User: The target is the DNA primase/nucleoside triphosphatase C-terminal domain-containing protein from Micrococcaceae, possibly just one domain of it: MATSHFQQFLDQATVFDPSSDGALGPDCLYGLYISWAELHGLQPKSDQAFRAGMHRCGIDVRDAKLRMTGPAAADYILCSYPAVA

The starting nanobody, numbered sequentially along its chain, is: QVQLVESGGGLVQAGGSLRLSCAASGRPVSRLYVGWFRQAPGKEREFVAAIDAGPDDTYYADSVKGRFTISRDNAKNTVYLQMNSLKPEDTAVYYCAALDYYSGGSSGDPEVYWGQGTQVTVSS

Predicted structure:
């Protein structure tokens, strides 16, 4: 069957990197997911559904060893830009 | 602490080319996700192109795909944006920004750093 919604997010917006000390925390990972979903014209699911979906993909959001990448990471950067700038 | 300094902007005629440079200090660019963004007068800042820490992972906005190429020179610790077939609508201040995955912050979240910008003006 087709790759799941959450597996597509993982494939397109994240990289597994166990050597990274800066692995994403759960709030940052969810924020990245929101950015990814919006870039693809998708309705993002709730934080609870996201965590369940990550668990089904084998990802514990509290210790994911993931870093962000792709266009979603660029959107994350852009969203960090101060509103008054 | 990562510092980013853009250069290479200027005035160019439509159809021309420019190469922008984003010189980094404080961290090897090989460990950064670096992006180019631009802001035209009266518009919000928008994504242009990005290169991840791996050498083959590049991403482009649809409006520049096929015309702009992002690249990295680890020896010079610099990221480049080659802009070809320039159009008047490419006129903007261009900024580089970076995610530092290895900042070591207590939250584990990557830190974002921005450059000061370089003006690109494309005349018709």
């Amino acid at each position: 069957m087709a790759t799941s919604h959450f597996q597509q997010f993982l494939d397109q917006a994240t990289v597994f990197d166990p050597s990274s000390d800066g692995a994403l925390g759960p709030d940052c990972l969810y924020g990245l997911y929101i950015s990814w979903a919006e870039l693809h014209g998708l309705q993002p699911k709730s934080d609870q559904a996201f965590r369940a979906g990550m668990h089904r993909c084998g990802i514990d959001v509290r210790d994911a060893k993931l870093r962000m990448t792709g266009p979603a990471a660029a959107d994350y950067i852009l969203c960090s830009y101060p509103a008054v700038a | 602490q990562v510092q980013l300094v853009e250069s290479g902007g200027g005035l160019v005629q439509a159809g021309g080319s420019l190469r922008l440079s984003c010189a980094a200090s404080g961290r090897p660019v090989s460990r950064l996700y670096v992006g180019w963004f631009r802001q035209a007068p009266g518009k919000e800042r928008e994504f242009v192109a990005a290169i991840d820490a791996g050498p083959d992972d590049t991403y482009y906005a649809d409006s520049v795909k096929g015309r702009f190429t992002i690249s990295r020179d680890n020896a010079k610790n610099t990221v480049y944006l080659q802009m070809n077939s320039l159009k008047p609508e490419d006129t903007a201040v261009y900024y580089c920004a970076a995610l530092d995955y290895y900042s070591g912050g207590s939250s584990g979240d990557p830190e974002v750093y921005w450059g000061q910008g370089t003006q690109v003006t494309v005349s018709s």

Where does it sit?

Advisor: It covers a target helix bearing Ala73, Ala74, Tyr76, Ile77 and Leu78, a strand with Arg67 and Met68, and nearby loops. All structures and binding effects here come from computation, not measurement. Mutations are always in the binder, and each round is compared with the working design, the best so far.

User: Are Tyr101 to Asp, Tyr102 to Phe and Gly108 to Ser, all in CDR3, an upgrade?

Advisor: No, more of a predicted sidegrade, so the start stays. Asp101 still rests against target Arg67, but the hydrogen bonds to it and to Met68 go. Phe102 cannot bond to target Asp17, and Ser108 finds no steady partner. Those bonds may be dispensable.

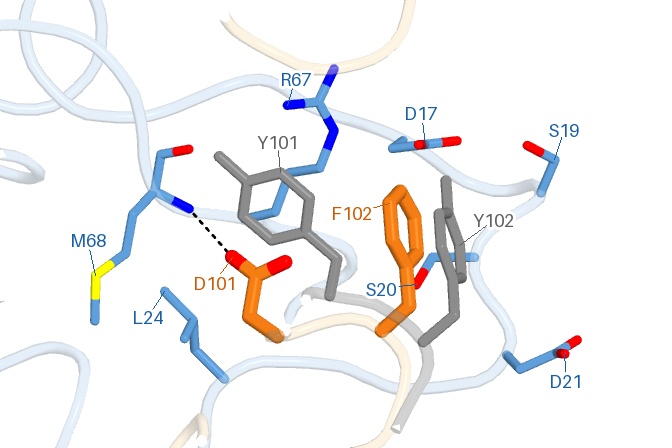
Tyr101 to Asp and Tyr102 to Phe near target Asp17, Arg67 and Met68, with old side chains gray, new ones orange and target residues blue. In every panel, a dashed line is a polar contact in that particular model; some don't hold up in repeat predictions, and the text doesn't count them.

User: Could Tyr33 to Val, Ala53 to Glu, Asp109 to Tyr and Val112 to Ser weaken the interaction?

Advisor: Yes, they likely weaken it. No reliable pose emerges, so explanations are tentative. Tyr33 in CDR1 and Val112 in CDR3 both cover target Ile77, which smaller replacements may leave exposed.

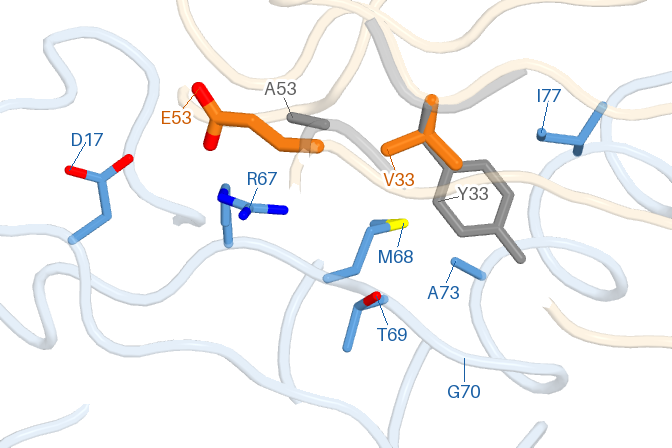
Tyr33 to Val and Ala53 to Glu, overlaid on the earlier pose near target Arg67, Thr69 and Ile77.

User: Are Tyr33 to Gly, Asp52 to Gly and Tyr101 to Ile favourable or unfavourable?

Advisor: Unfavourable, by prediction, and the pose is again uncertain. The glycines remove both the ring lying on the target helix and the salt bridge from CDR2 to target Arg67.

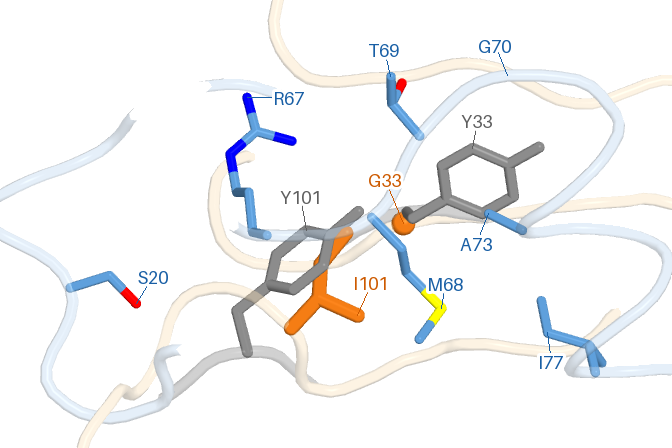
Tyr101 to Ile and Tyr33 to Gly, overlaid on the earlier pose near target Arg67, Met68 and Ile77.

User: How does predicted affinity change with Asp52 to Glu, Tyr59 to Asp, Tyr101 to Trp and Pro110 to Ser?

Advisor: It falls. Glu52 keeps the salt bridge but loses target Thr69. Asp59 cannot replace the ring on target Gly70 and Pro71, Trp101 shifts to target Gly22 and Ala23, and Ser110 gives up proline's packing on target Leu24 and Met68.

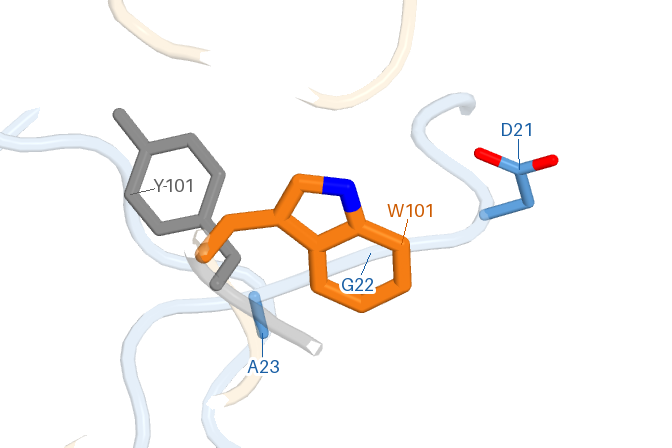
Tyr101 to Trp near target Asp21, Gly22 and Ala23, with the old binder overlaid on the new pose.

User: Are Tyr33 to Arg, Leu99 to Phe and Tyr102 to Phe bad news for binding?

Advisor: Yes, very bad news in the prediction, with no trustworthy pose. Positions 33 and 99 face the greasy surface around target Ile77, where a charge or extra bulk may fit poorly.

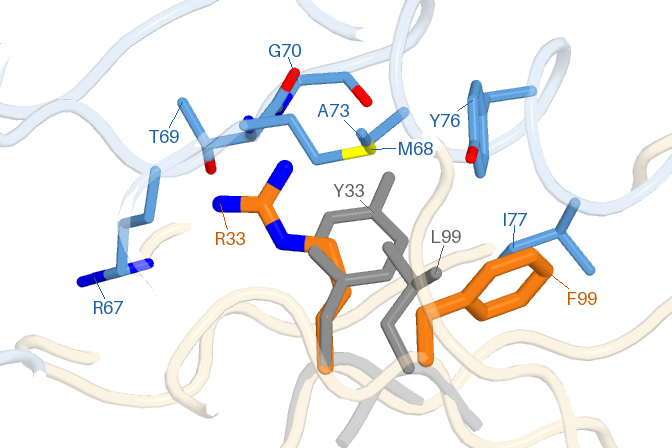
Tyr33 to Arg and Leu99 to Phe, overlaid on the earlier pose near target Met68, Tyr76 and Ile77.

User: Do Tyr59 to Glu, Leu99 to Ala and Tyr101 to Phe make an upgrade?

Advisor: No, a predicted downgrade, with the placement unresolved. Alanine is probably too short to replace leucine against target Met68, Tyr76 and Ile77, and Glu59 removes a packing ring.

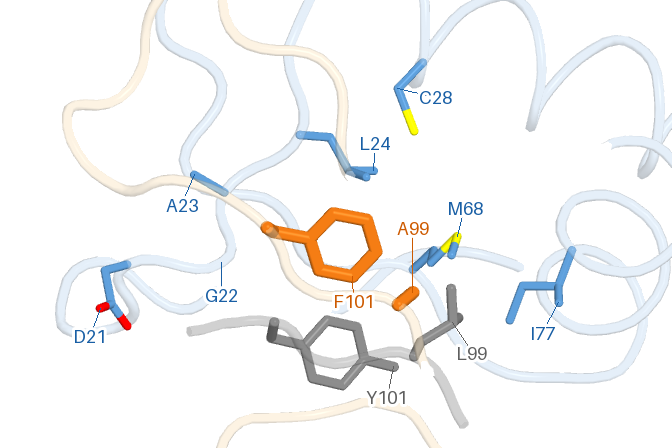
Tyr101 to Phe and Leu99 to Ala, with target Leu24, Met68 and Ile77.

User: Could Gly54 to Ser, Leu99 to Ile and Asp109 to Ser weaken the interaction?

Advisor: Unlikely; they should strengthen it, and this becomes the working design. Ile99 keeps leucine's partners and adds target Ala73. Position 54 in CDR2, previously free, bonds through its backbone to target Arg67. Ser109 only grazes the target, but its neighbours Gly108 and Pro110 gain backbone hydrogen bonds to target Gly25 and Tyr76. CDR3 seems better seated, though no single mutation can take the credit.

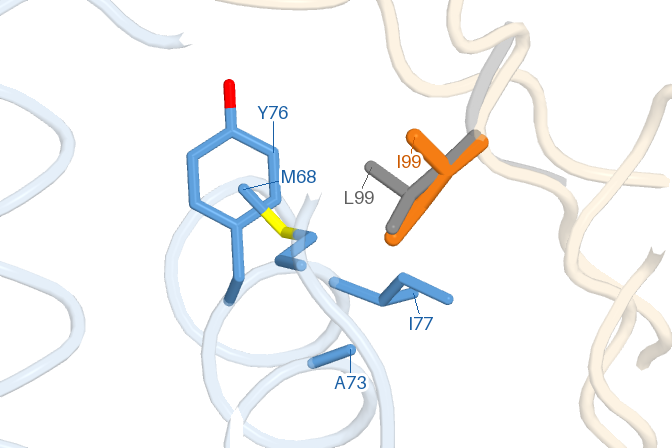
Leu99 to Ile among target Met68, Ala73, Tyr76 and Ile77.

User: Are Asp52 to Glu, Tyr101 to Trp, Ser109 to Asn and Pro110 to Glu favourable?

Advisor: They are predicted to be strongly unfavourable. Trp101 still packs, but Glu52 loses the salt bridge and Asn109 has no steady contact. Glu110 trades proline's hold on target Leu24, Met68 and Tyr76 for Cys28 alone.

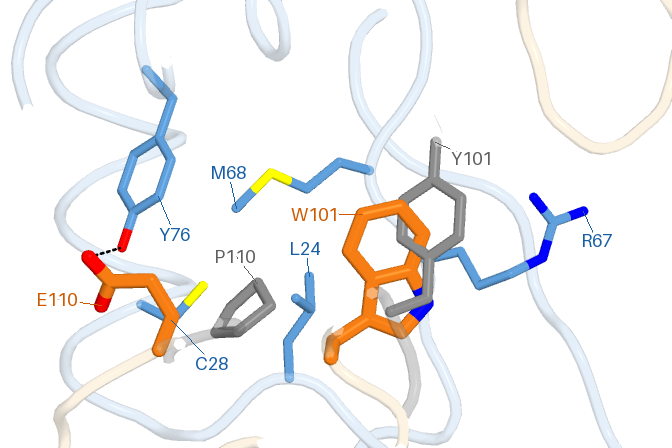
Tyr101 to Trp and Pro110 to Glu near target Leu24, Met68 and Tyr76, with the old binder overlaid on the new pose.

User: What happens to predicted affinity with Arg31 to Ser, Tyr33 to Phe, Tyr59 to Phe and Tyr101 to Phe?

Advisor: It rises, and all four join the working design. The rings keep their packing while losing their hydrogen bonds, and position 31 makes no steady contact either way. The contacts don't explain the gain; perhaps the hydroxyls barely repay the cost of shedding water. In this design, Ser109 also bonds to target Tyr76.

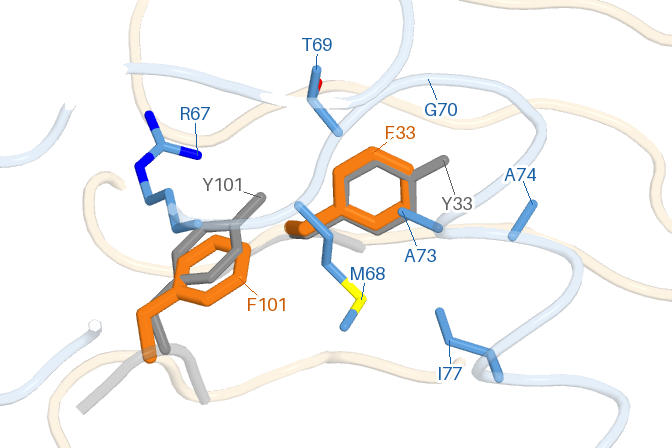
Tyr33 to Phe and Tyr101 to Phe near target Arg67, Met68, Thr69 and Ile77.

User: Are Phe33 to Tyr, Ser54 to Val and Ala97 to Ile bad news?

Advisor: Yes, binding is predicted to be far weaker, with no dependable pose. Earlier designs accommodate Tyr33, so suspicion falls on added bulk at 54, beside target Arg67, or at 97, beside target Ile77.

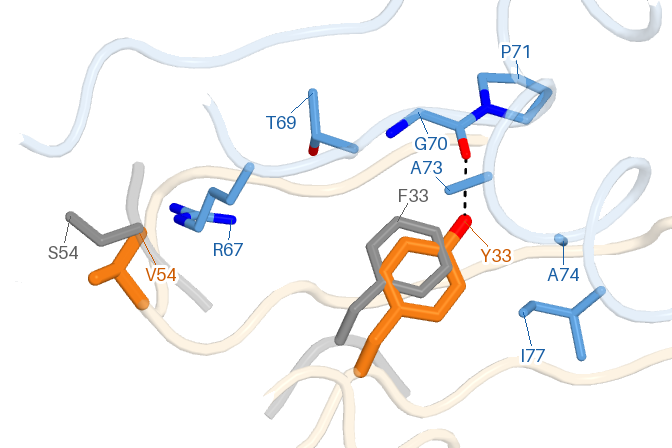
Phe33 to Tyr and Ser54 to Val near target Arg67, Thr69 and Ile77.

User: Would Ser54 to Asp, Phe59 to Tyr and Ser109 to Asp be an upgrade?

Advisor: No, a large predicted downgrade. Tyr59 regains its bond to target Thr69, but Asp54 loses target Arg67 despite their opposite charges. Asp109 drops the bond to target Tyr76, and binder Gly108 lets go of target Gly25.

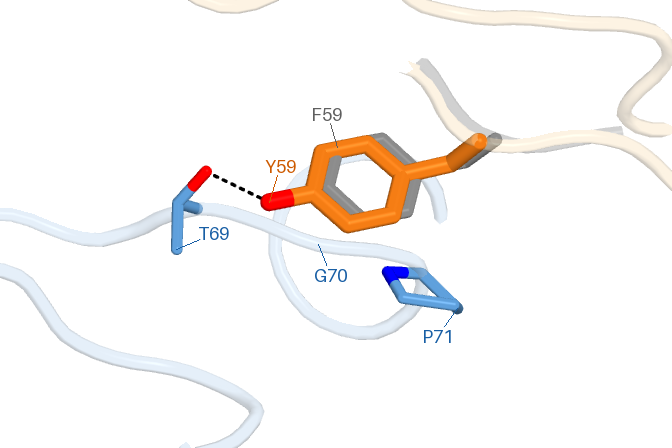
Phe59 to Tyr beside target Thr69, Gly70 and Pro71.

User: Could Pro55 to Thr, Tyr102 to Trp and Gly108 to Leu weaken the interaction?

Advisor: Yes, that is likely. Position 55 stays peripheral and Leu108 keeps the backbone bond, but Trp102 loses target Asp17. Binder Ile99 and Phe101 also lose some packing, suggesting that CDR3 shifts.

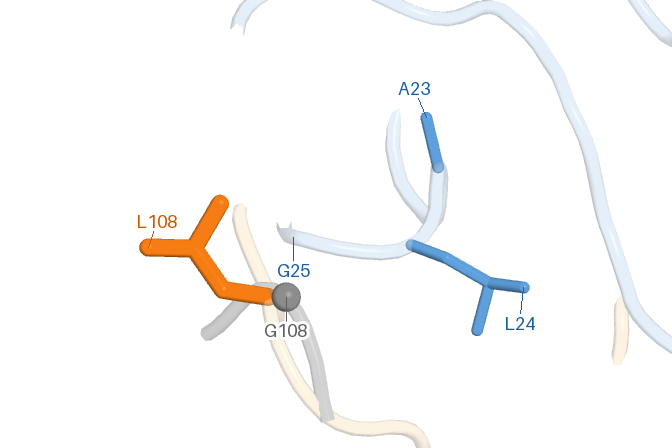
Gly108 to Leu beside target Ala23, Leu24 and Gly25.

User: Do Phe33 to Met, Ile99 to Leu and Tyr102 to Val look favourable or unfavourable?

Advisor: Unfavourable in the model. Met33 keeps the ring's partners, but Leu99 misses target Ala73 and Val102 loses target Asp17. Shape may matter as well as greasiness.

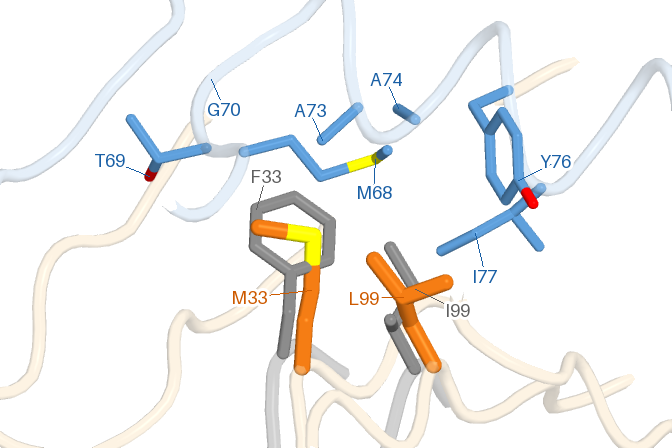
Phe33 to Met and Ile99 to Leu against target Ala73, Tyr76 and Ile77.

User: Describe the predicted affinity after Asp52 to Glu, Ala53 to Gln, Tyr102 to Val and Ser109 to Asn.

Advisor: It falls sharply. Gln53 now leans on target Arg67, but the longer Glu52 lies on target Thr69 without the salt bridge. The bonds from positions 102 and 109 vanish, and binder Ile99 loses part of the helix.

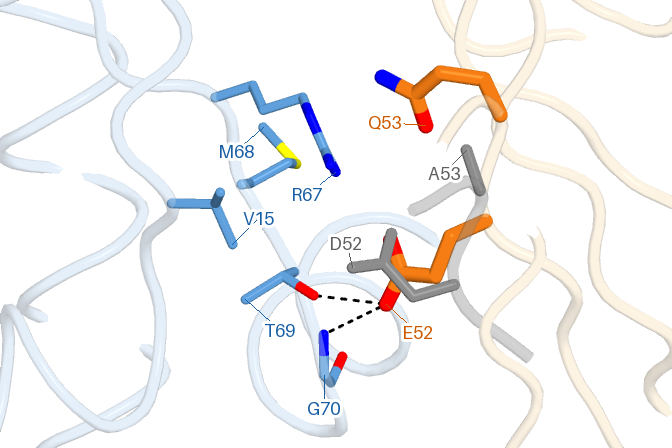
Asp52 to Glu and Ala53 to Gln near target Arg67, Thr69 and Gly70.

User: Do Asp52 to Ser, Ser109 to Arg, Pro110 to Asn and Val112 to Thr spell bad news?

Advisor: Yes, a large loss is predicted. Asn110 bonds to the backbone of target Ala23 and Gly25, and Thr112 to target Ser80. Yet the salt bridge goes, and positions 109, 110 and 112 all leave target Tyr76. New polar contacts apparently cannot compensate.

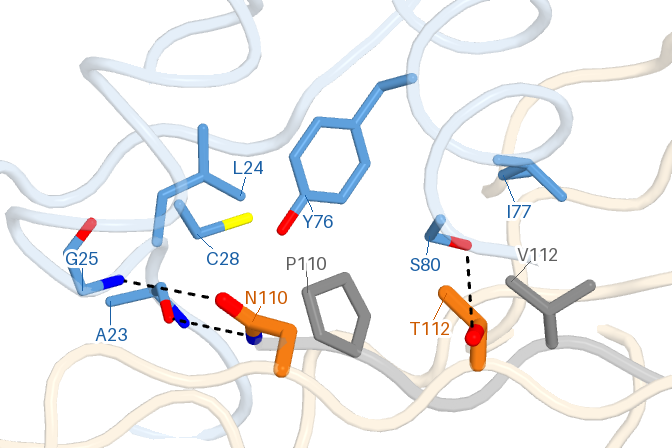
Pro110 to Asn and Val112 to Thr near target Ala23, Gly25, Tyr76 and Ser80.

User: Are Asp52 to Trp, Phe101 to Tyr and Ser109 to Val an upgrade?

Advisor: No, a steep predicted downgrade. Tyr101 recovers its bond to the backbone of target Met68, but Trp52 touches target Arg67 without pairing with its charge, and Val109 has no hydroxyl for target Tyr76.

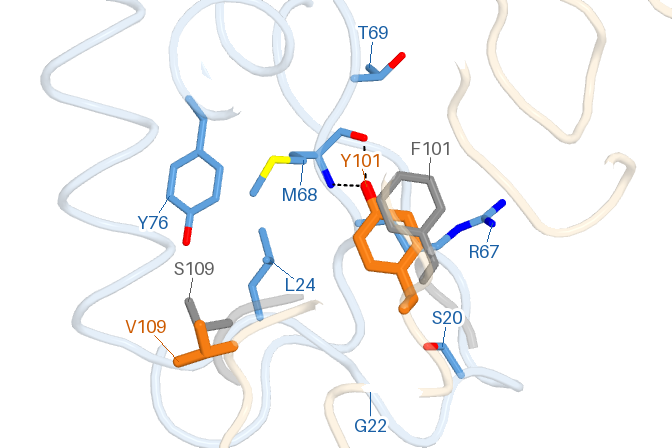
Phe101 to Tyr and Ser109 to Val near target Arg67, Met68 and Tyr76.

User: Might Ile99 to Ala, Phe101 to Ser and Val112 to Thr weaken the interaction?

Advisor: Yes, they likely do. Thr112 keeps valine's packing and bonds to target Ser80, but Ala99 reaches only target Ile77 and Ser101 merely brushes the surface. Neither now covers target Met68.

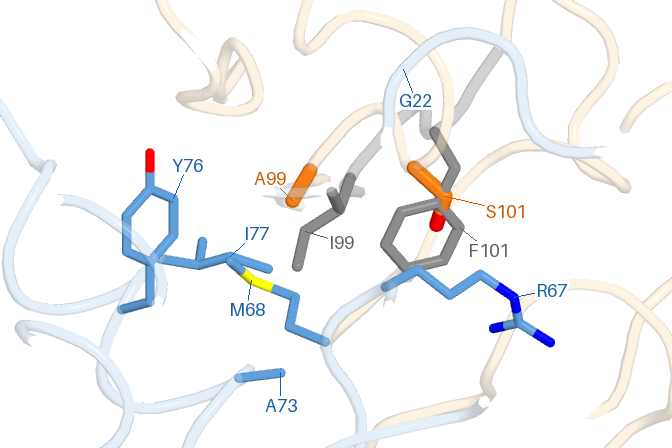
Phe101 to Ser and Ile99 to Ala near target Arg67, Met68 and Ile77.

User: Are Ser54 to Asn, Ile99 to Leu and Ser109 to Asn favourable or unfavourable?

Advisor: Very unfavourable, by prediction. Asn54 and Leu99 preserve the old contacts, but Asn109 loses the bond to target Tyr76, and its neighbours lose target Gly25 and Leu24. That hints at position 109, without isolating it.

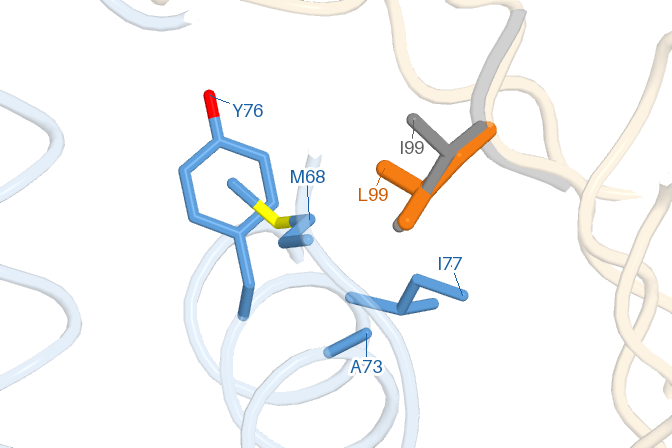
Ile99 to Leu among target Met68, Ala73, Tyr76 and Ile77.

User: How does predicted affinity respond to Gly108 to Ser, Ser109 to Val and Val112 to Gln?

Advisor: It drops steeply. The bonds to target Gly25 and Tyr76 from 108 and 109 disappear, and the long, polar Gln112 only skims the helix that valine packs against.

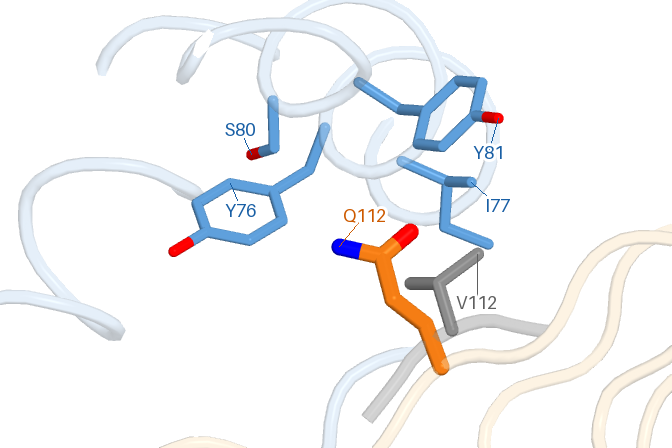
Val112 to Gln near target Tyr76, Ile77, Ser80 and Tyr81.

User: Which design comes out best?

Advisor: The one combining the seventh and ninth rounds, predicted to bind far better than the start, with moderate confidence in its interface: QVQLVESGGGLVQAGGSLRLSCAASGRPVSSLFVGWFRQAPGKEREFVAAIDASPDDTFYADSVKGRFTISRDNAKNTVYLQMNSLKPEDTAVYYCAAIDFYSGGSSGSPEVYWGQGTQVTVSS

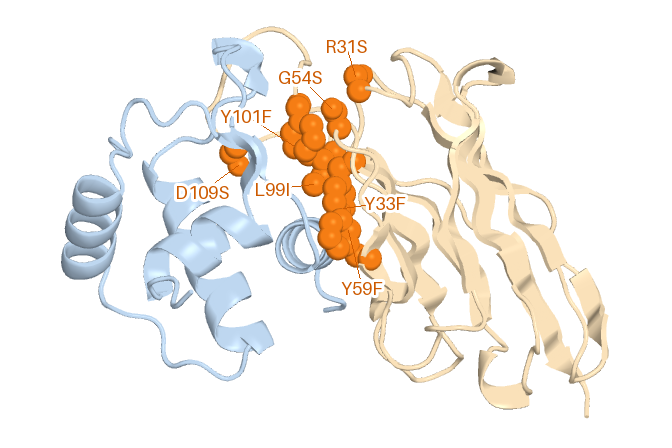
The final complex, with the target pale blue, the binder pale orange and side chains that differ from the start as orange spheres.

User: What does this target want from a binder?

Advisor: The predictions favour close nonpolar cover of its helix and Met68, from binder Phe33, Ile99, Phe101, Pro110 and Val112, with Phe59 over target Pro71. Framework Phe37, Arg45, Phe47 and Trp114, never mutated here, cover more of the helix and target Tyr81.

They also favour short polar side chains: binder Asp52 and Ser54 at target Arg67, and Ser109 at target Tyr76, beside the backbone bond from Gly108. Tyr102 supplies an outer bond to target Asp17, though its value is less clear.

They argue against replacing Asp52 or Ser109, shrinking 33 or 99, and trading packing for extra hydrogen bonds. Because mutations always come in groups, each preference remains an inference.